Mutational analysis of a nanobody against an EfeO-type cupredoxin-like protein

The target is an EfeO-type cupredoxin-like domain-containing protein from Candidatus Paracaedibacteraceae.

Target sequence: MMKLKLHYLILGILISTNSVLASTIHVTNHNKKPINIKIVAKEDKNAVTKMEIPAQQESTFTVDSEHLNGKSIYSIKGDTNPFTMGGKCEDLNVEKNYNVTFKNDKVGTSCVAELIK

Starting nanobody, numbered sequentially: QVQLVETGGGLVQAGGSLRLSCAASGNNFIILVMGWYRQAPGKQRELVAAILRDGATKYADSVQGRFTISRDNAKNAVYLQMNSLTPEDTAVYFCNARVVEDYPNSVPEYYWGQGTQVTVSS

Predicted structure:
Amino acid sequence: MMKLKLHYLILGILISTNSVLASTIHVTNHNKKPINIKIVAKEDKNAVTKMEIPAQQESTFTVDSEHLNGKSIYSIKGDTNPFTMGGKCEDLNVEKNYNVTFKNDKVGTSCVAELIK
Amino acid sequence: QVQLVETGGGLVQAGGSLRLSCAASGNNFIILVMGWYRQAPGKQRELVAAILRDGATKYADSVQGRFTISRDNAKNAVYLQMNSLTPEDTAVYFCNARVVEDYPNSVPEYYWGQGTQVTVSS
């Protein structure tokens, strides 16, 4: 459990207990239907977090290494329709923040991820 | 890992028929959805037909009544029977599958075939 953000500045020593292996992602659903989202660790496909975003809505999530069973690289996938393609953004890092957009295209929905500084 | 291989494309006269086949191969997978998409020159890829594991189907309006999708779960294969073809059906046809490995509630992966050309001449 990462409960402590701590910056010690000792002259000659900086101790930081880094609780930060956590992404903030802002996920926008531009589809006219609700989107079912799955966040999946790259190296452990059983490490899955699921959620839903209503049509034309957005939500903010925190993805940390605990959600990923200790891994740091993940994908975010979204599906609006059982018959058509879902969207996928890959190789997201738990140490970085992203704007993620799902939008309709002719085969289903697509995903675009942009790094937030 | 799953591979999809399409067969059955070719040249056909307007009013004719073709049957496309797509077979999935790999280890320890379950196919949730198989479908056919097409892409004409200069156009975006579009859904033609899809079939769920339980047999439910969906067709594009432009092919409804002329095309029939079916699947053989034992062979991990999907078929598209294409009747009453018109030149507007000319395109590269792609097989697509949504696949789960090991668990029904695992996150699905999507696979595309290489595409097969269908040309309908007037």

All complexes described here are computer models, and the binding outcomes are predicted from them rather than measured.

The first design introduces N105S and S106D into CDR3. Binder N105 only grazes target K50, and S106 has no stable contact. With these mutations engineered into the binder, the target is predicted to find it a tighter partner, and the design becomes the baseline. Neither new residue holds a steady contact, so direct interactions do not explain the gain, although an added negative charge may suit this lysine-rich surface.

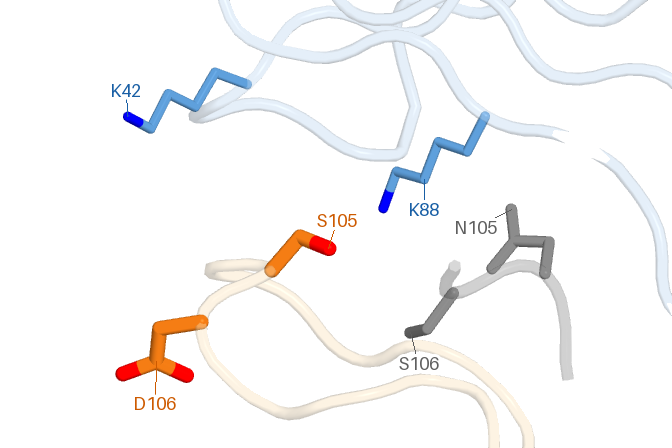
N105S and S106D with target K42 and K88, the earlier binder overlaid on the new pose, showing old side chains in gray, new ones in orange and target residues in blue. Throughout, dashed lines are the polar contacts of just the one model drawn; the text goes by what most predictions agree on, which may be fewer bonds.

The next design combines K58W in CDR2, where the lysine rests against target F83, with Y103D in CDR3, where the tyrosine has no lasting contact. Grafting the pair onto the baseline loosens its predicted grip. W58 still lies on F83, D103 finds no partner, and binder Q44 loses target K106 while minor contacts form elsewhere. The larger ring appears to add little.

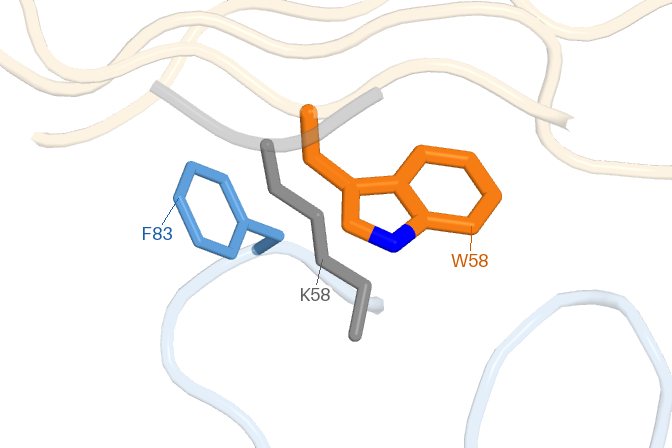
K58W beside target F83.

K58M is then paired with E109W, which replaces a CDR3 glutamate salt-bridged to target K77. According to the prediction, this variant binds worse than the baseline. M58 preserves the contact with F83, while W109 leans on target K88 but cannot form an ion pair. The lost salt bridge is the likelier cost.

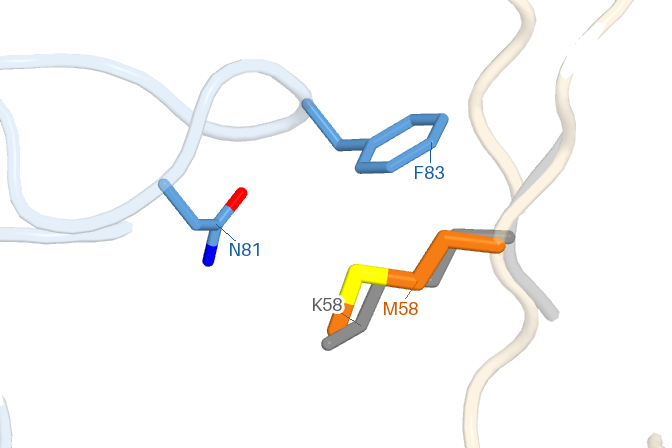
K58M with target N81 and F83.

V33Y in CDR1 and T57V in CDR2 alter a valine that sits against target F83 and a threonine that just brushes it. For predicted binding, the pair is likely a wash, and the baseline stands. Both new residues meet F83 much as before, and binder E109 now lies near the like-charged target E90. The tyrosine seems to be accommodated without benefit.

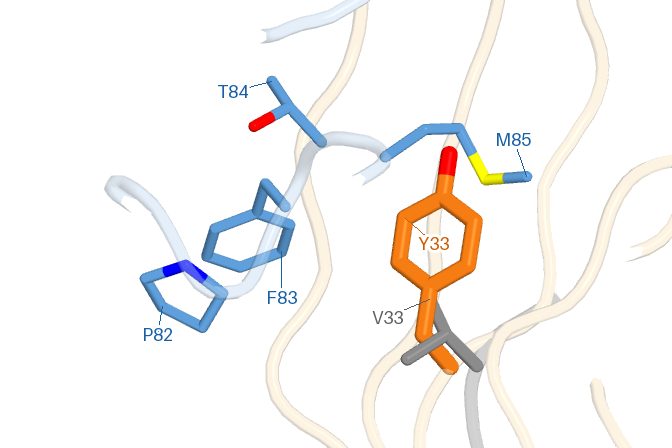
V33Y with target P82, F83, T84 and M85.

Another design carries A50V, L52R, N96P and S105G. In the baseline, A50 touches target F83, L52 covers P82 and F83, N96 grazes M85, and S105 has no steady partner. The target is expected to find this binder a far looser partner. V50 and R52 stay on F83 and P96 reaches M85, but the P82 contact disappears. A charge on this nonpolar patch and a proline at the base of CDR3 are both plausible liabilities.

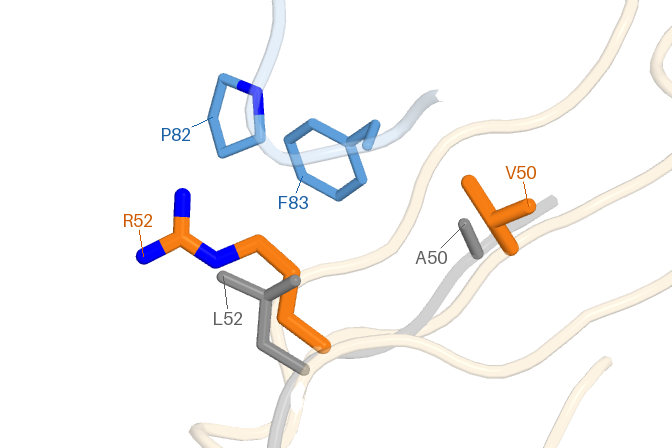
L52R and A50V with target P82 and F83.

L52M and K58R change two CDR2 residues that contact target F83, the leucine also touching P82. Adding them to the baseline weakens its modelled hold. R58 gains a hydrogen bond to target N81, but M52 misses P82 and binder V33 comes away from F83. Branched leucine may fit this surface better than flexible methionine.

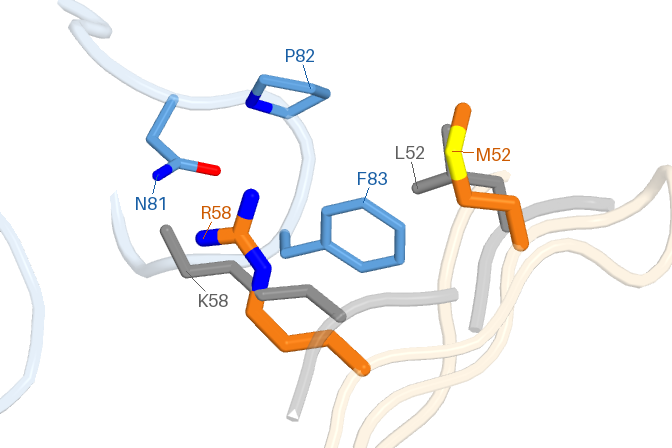
L52M and K58R with target N81, P82 and F83.

L52F, again at the contact with target P82 and F83, is combined with Y110F. Binder Y110 lies against target M85 and hydrogen bonds to the G86 backbone. The prediction has this variant binding far worse than the baseline. No reliable binding arrangement emerges, so neither extra bulk at 52 nor the missing hydroxyl at 110 can be singled out.

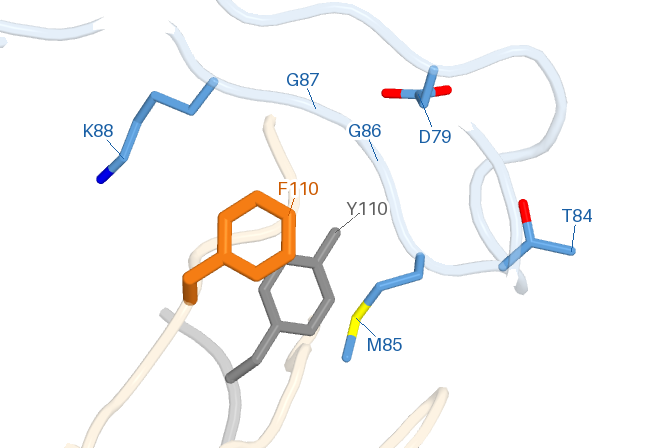
Y110F with target D79, T84 and M85 through K88.

The following design makes A50I, A56M, E101Y and Y103K. Both CDR2 alanines touch target F83, binder E101 pairs with target K77, and Y103 has no stable contact. The set is likely a major setback for predicted binding. The model again cannot place the binder with confidence. Crowding around F83 and a more positive CDR3 facing target lysines are possible causes.

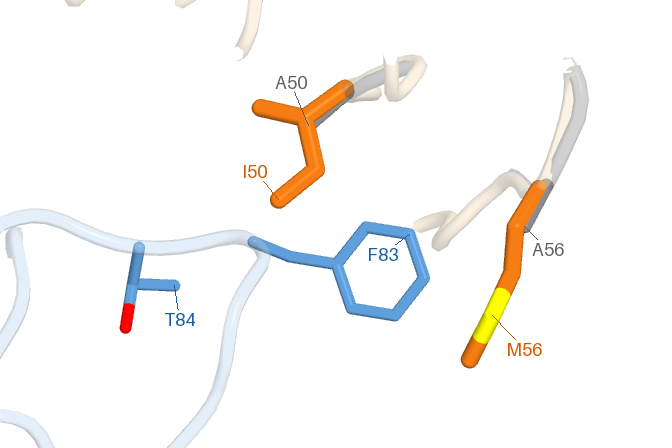
A50I and A56M with target F83 and T84, the variant overlaid on the earlier design's pose.

I30V, K58N, R98K and E109D are introduced together. Binder I30 has no steady contact, K58 rests on target F83, and R98 and E109 form salt bridges with target D79 and K77, respectively. The target is predicted to hold this binder more tightly, and it becomes the baseline. N58 stays on F83. K98 keeps D79, bonds to the N81 and T84 backbone and touches M85, while D109 bridges both K77 and K88. Binder D106 also pairs with target K38. Shorter side chains of the same charge may fit these polar groups better, though no single mutation is isolated.

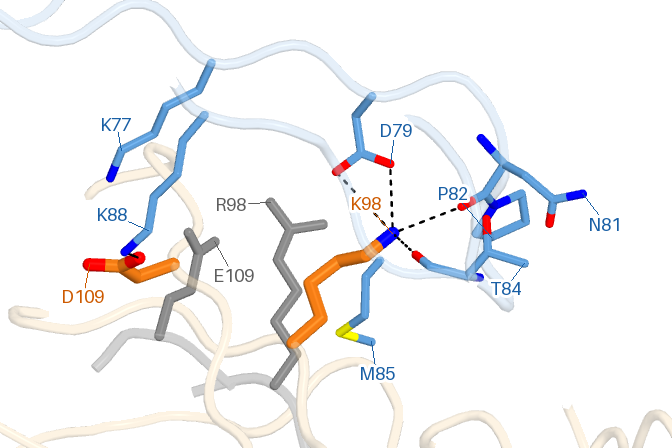
R98K and E109D with target K77, D79, N81, P82, T84, M85 and K88.

The next set is V33F, N96L, A97Y and P108Y. Binder V33 touches target F83, N96 lies on M85, A97 grazes it, and the P108 backbone bonds to K77. Grafting these onto the baseline greatly loosens the predicted grip. F33 additionally reaches target T84 and Y108 reaches K38 and D79, but K98 loses its bonds to the target backbone and D109 loses K77. The added bulk probably disturbs the polar network.

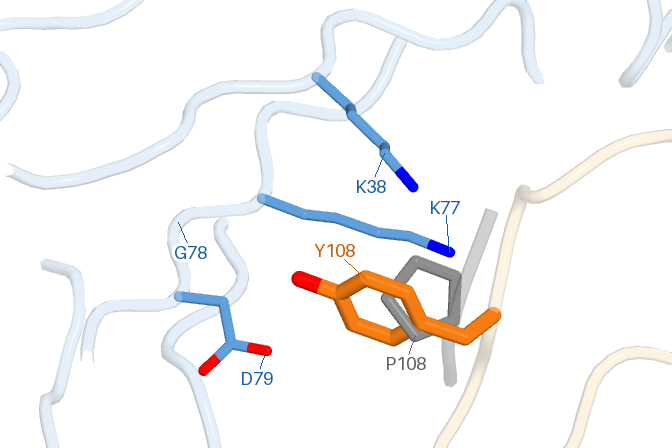
P108Y with target K38, K77, G78 and D79.

D106K is then paired with Y110F. Binder D106 forms salt bridges with target K38 and K50, and Y110 hydrogen bonds to D79 while lying across M85, G86 and K88. According to the prediction, the variant binds far worse than the baseline. The new lysine has no steady contact, as expected of a positive charge facing other lysines. F110 retains much of the packing but lacks the hydroxyl for D79. Both losses plausibly contribute.

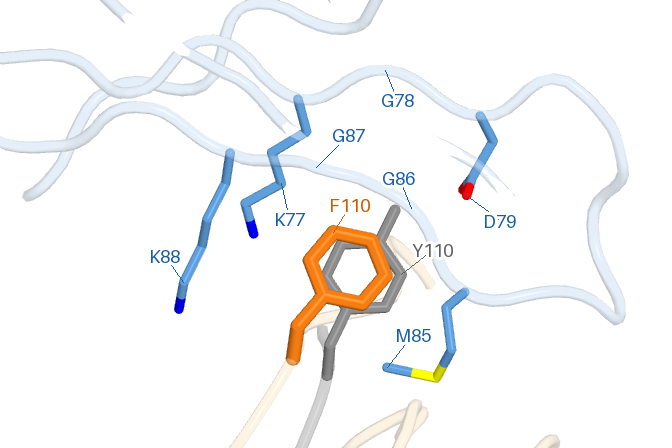
Y110F with target K77 through D79 and M85 through K88.

V107L and Y110N alter the same tyrosine and a CDR3 valine nestled against target V40, V48 and K77. In the model, the pair is likely a severe setback. The binder's placement is too uncertain to assign contacts. Asparagine lacks both the ring and the reach of tyrosine, which may matter, but the leucine's effect cannot be separated.

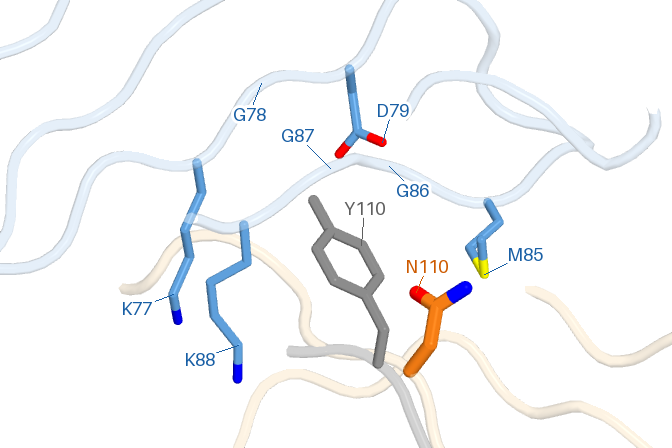
Y110N with target K77 through D79 and M85 through K88.

A further design combines V33L, A50Y, N58K and N96W. Binder V33 and N58 contact target F83, A50 skims it, and N96 rests on M85. With these mutations, the target is expected to find the binder a looser partner. L33, Y50 and W96 largely repeat the old contacts, and K58 has none. Binder L52 loses target P82, and D106 loses K38. The larger side chains seem to unsettle neighboring interactions without finding new partners.

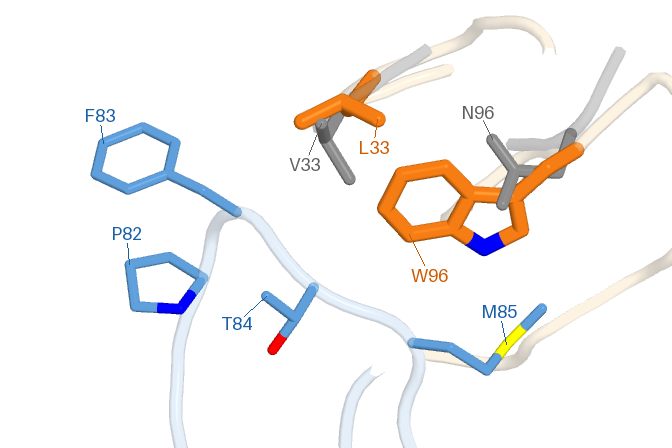
V33L and N96W with target P82, F83, T84 and M85.

T57I and N96K change a threonine at the fringe of target F83 and the asparagine on M85. Adding them greatly improves the computed grip, and this design becomes the baseline. I57 has no steady contact, whereas K96 lies along M85 and hydrogen bonds to the G86 backbone. The binder also repositions. Its V33 moves from target F83 to T84 and M85, its Q44 bonds to target K103, and its Y37 and R45 leave target V107. Lysine's long nonpolar stem and terminal amine probably suit a methionine beside exposed backbone.

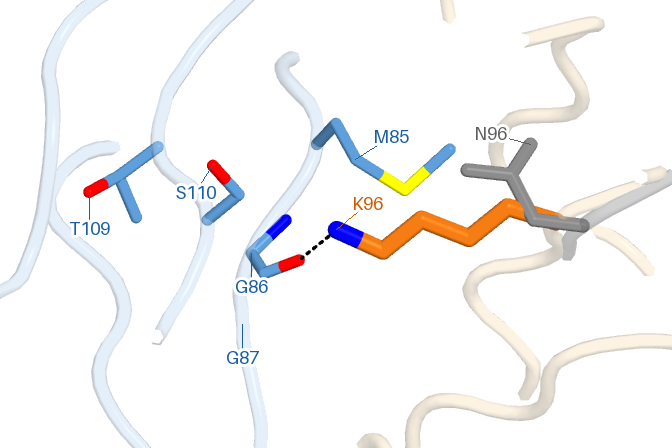
N96K with target M85, G86, G87, T109 and S110, the earlier binder overlaid on the new pose.

V33Y is next combined with R53G in CDR2. Binder V33 now touches target T84 and M85, while R53 lies against F83 and bonds to the backbone of P82 and F83. The prediction has this variant binding far worse than the baseline. Y33 gains bonds to the F83 and T84 backbone, but G53 makes no stable contact. Losing the arginine is the likelier cause, although the tolerance of tyrosine at 33 seen earlier may not apply to this pose.

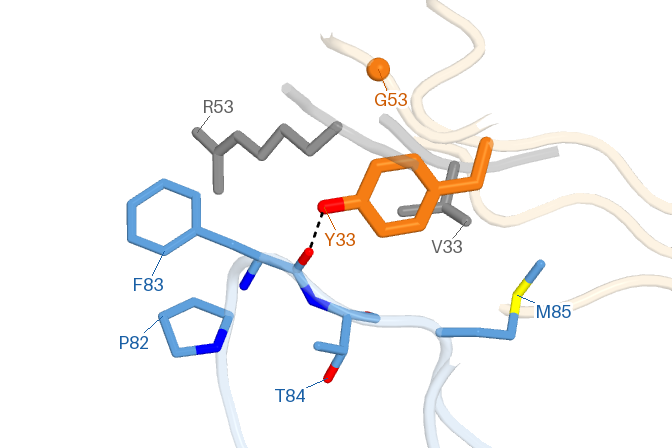
V33Y and R53G with target P82, F83, T84 and M85.

K96N and K98R restore two starting residues. Binder K96 holds target M85 and G86, and K98 pairs with D79, touches M85 and bonds to the N81, P82 and T84 backbone. The reversion is likely a large setback for predicted binding. R98 keeps D79 and most of the backbone bonds, but N96 only grazes M85. The binder shifts, with its Y37 and R45 returning to target V107, which suggests that the lysines support the newer pose.

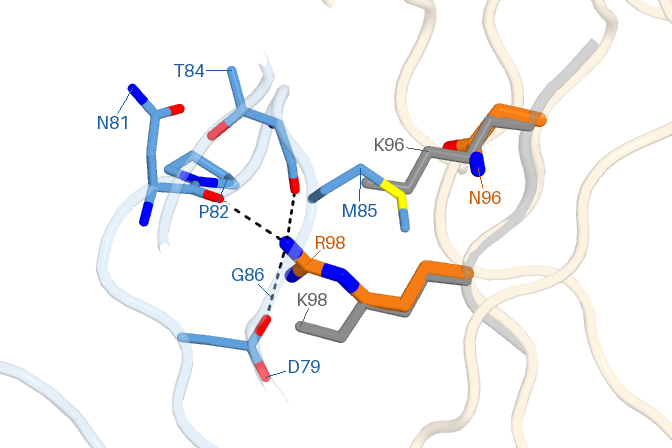
K98R and K96N with target D79, N81, P82, T84, M85 and G86, the earlier binder overlaid on the new pose.

K96T and A97T replace the lysine on target M85 and G86 and an alanine in slight contact with M85. The target is predicted to find this binder a looser partner. Both threonines meet M85, the second only lightly, and the G86 bond is gone. The pose shifts, returning binder V33 to target F83. Because I57 and K98 are still present, this points to K96 as important for the baseline arrangement.

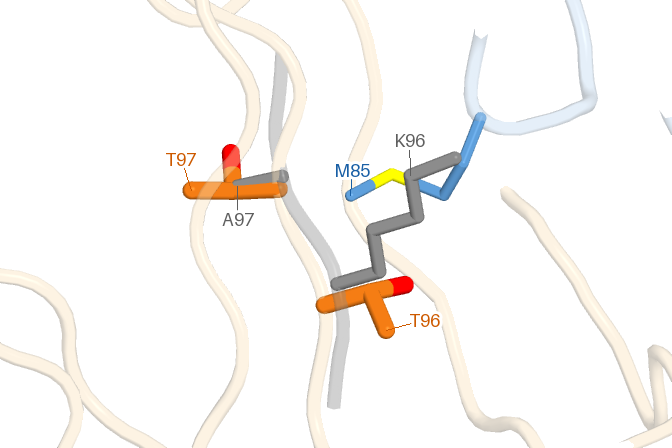
K96T and A97T with target M85, the earlier binder overlaid on the new pose.

The best design overall carries I30V, T57I, K58N, N96K, R98K, N105S, S106D and E109D. It is predicted to bind far better than the starting nanobody, with a confidently modelled interface.

Final sequence: QVQLVETGGGLVQAGGSLRLSCAASGNNFVILVMGWYRQAPGKQRELVAAILRDGAINYADSVQGRFTISRDNAKNAVYLQMNSLTPEDTAVYFCKAKVVEDYPSDVPDYYWGQGTQVTVSS

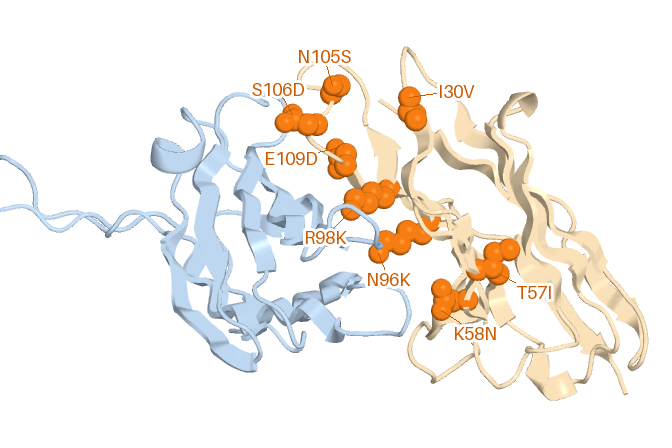
The final complex, with the target in pale blue, the binder in pale orange and side chains that differ from the start as orange spheres.

The predictions favor a binder that grips the target's P82–G86 loop through both packing and backbone hydrogen bonds. Lysines at binder positions 96 and 98 supply both, and K98 also pairs with target D79. R53 secures target P82 and F83. Target K77 and K88 call for an acid at binder 109, and a tyrosine at 110 covers G86 through K88 while bonding to D79. Modest side chains at binder 33, 50, 52 and 58 suit target T84, M85 and V107, while binder Q44 and D61 meet target K103 and K106.

The predictions disfavor extra bulk around the loop, replacing L52, R53, K96 or Y110, and removing acids from CDR3, including D106. Because every design combines mutations, these preferences are inferences from recurring patterns.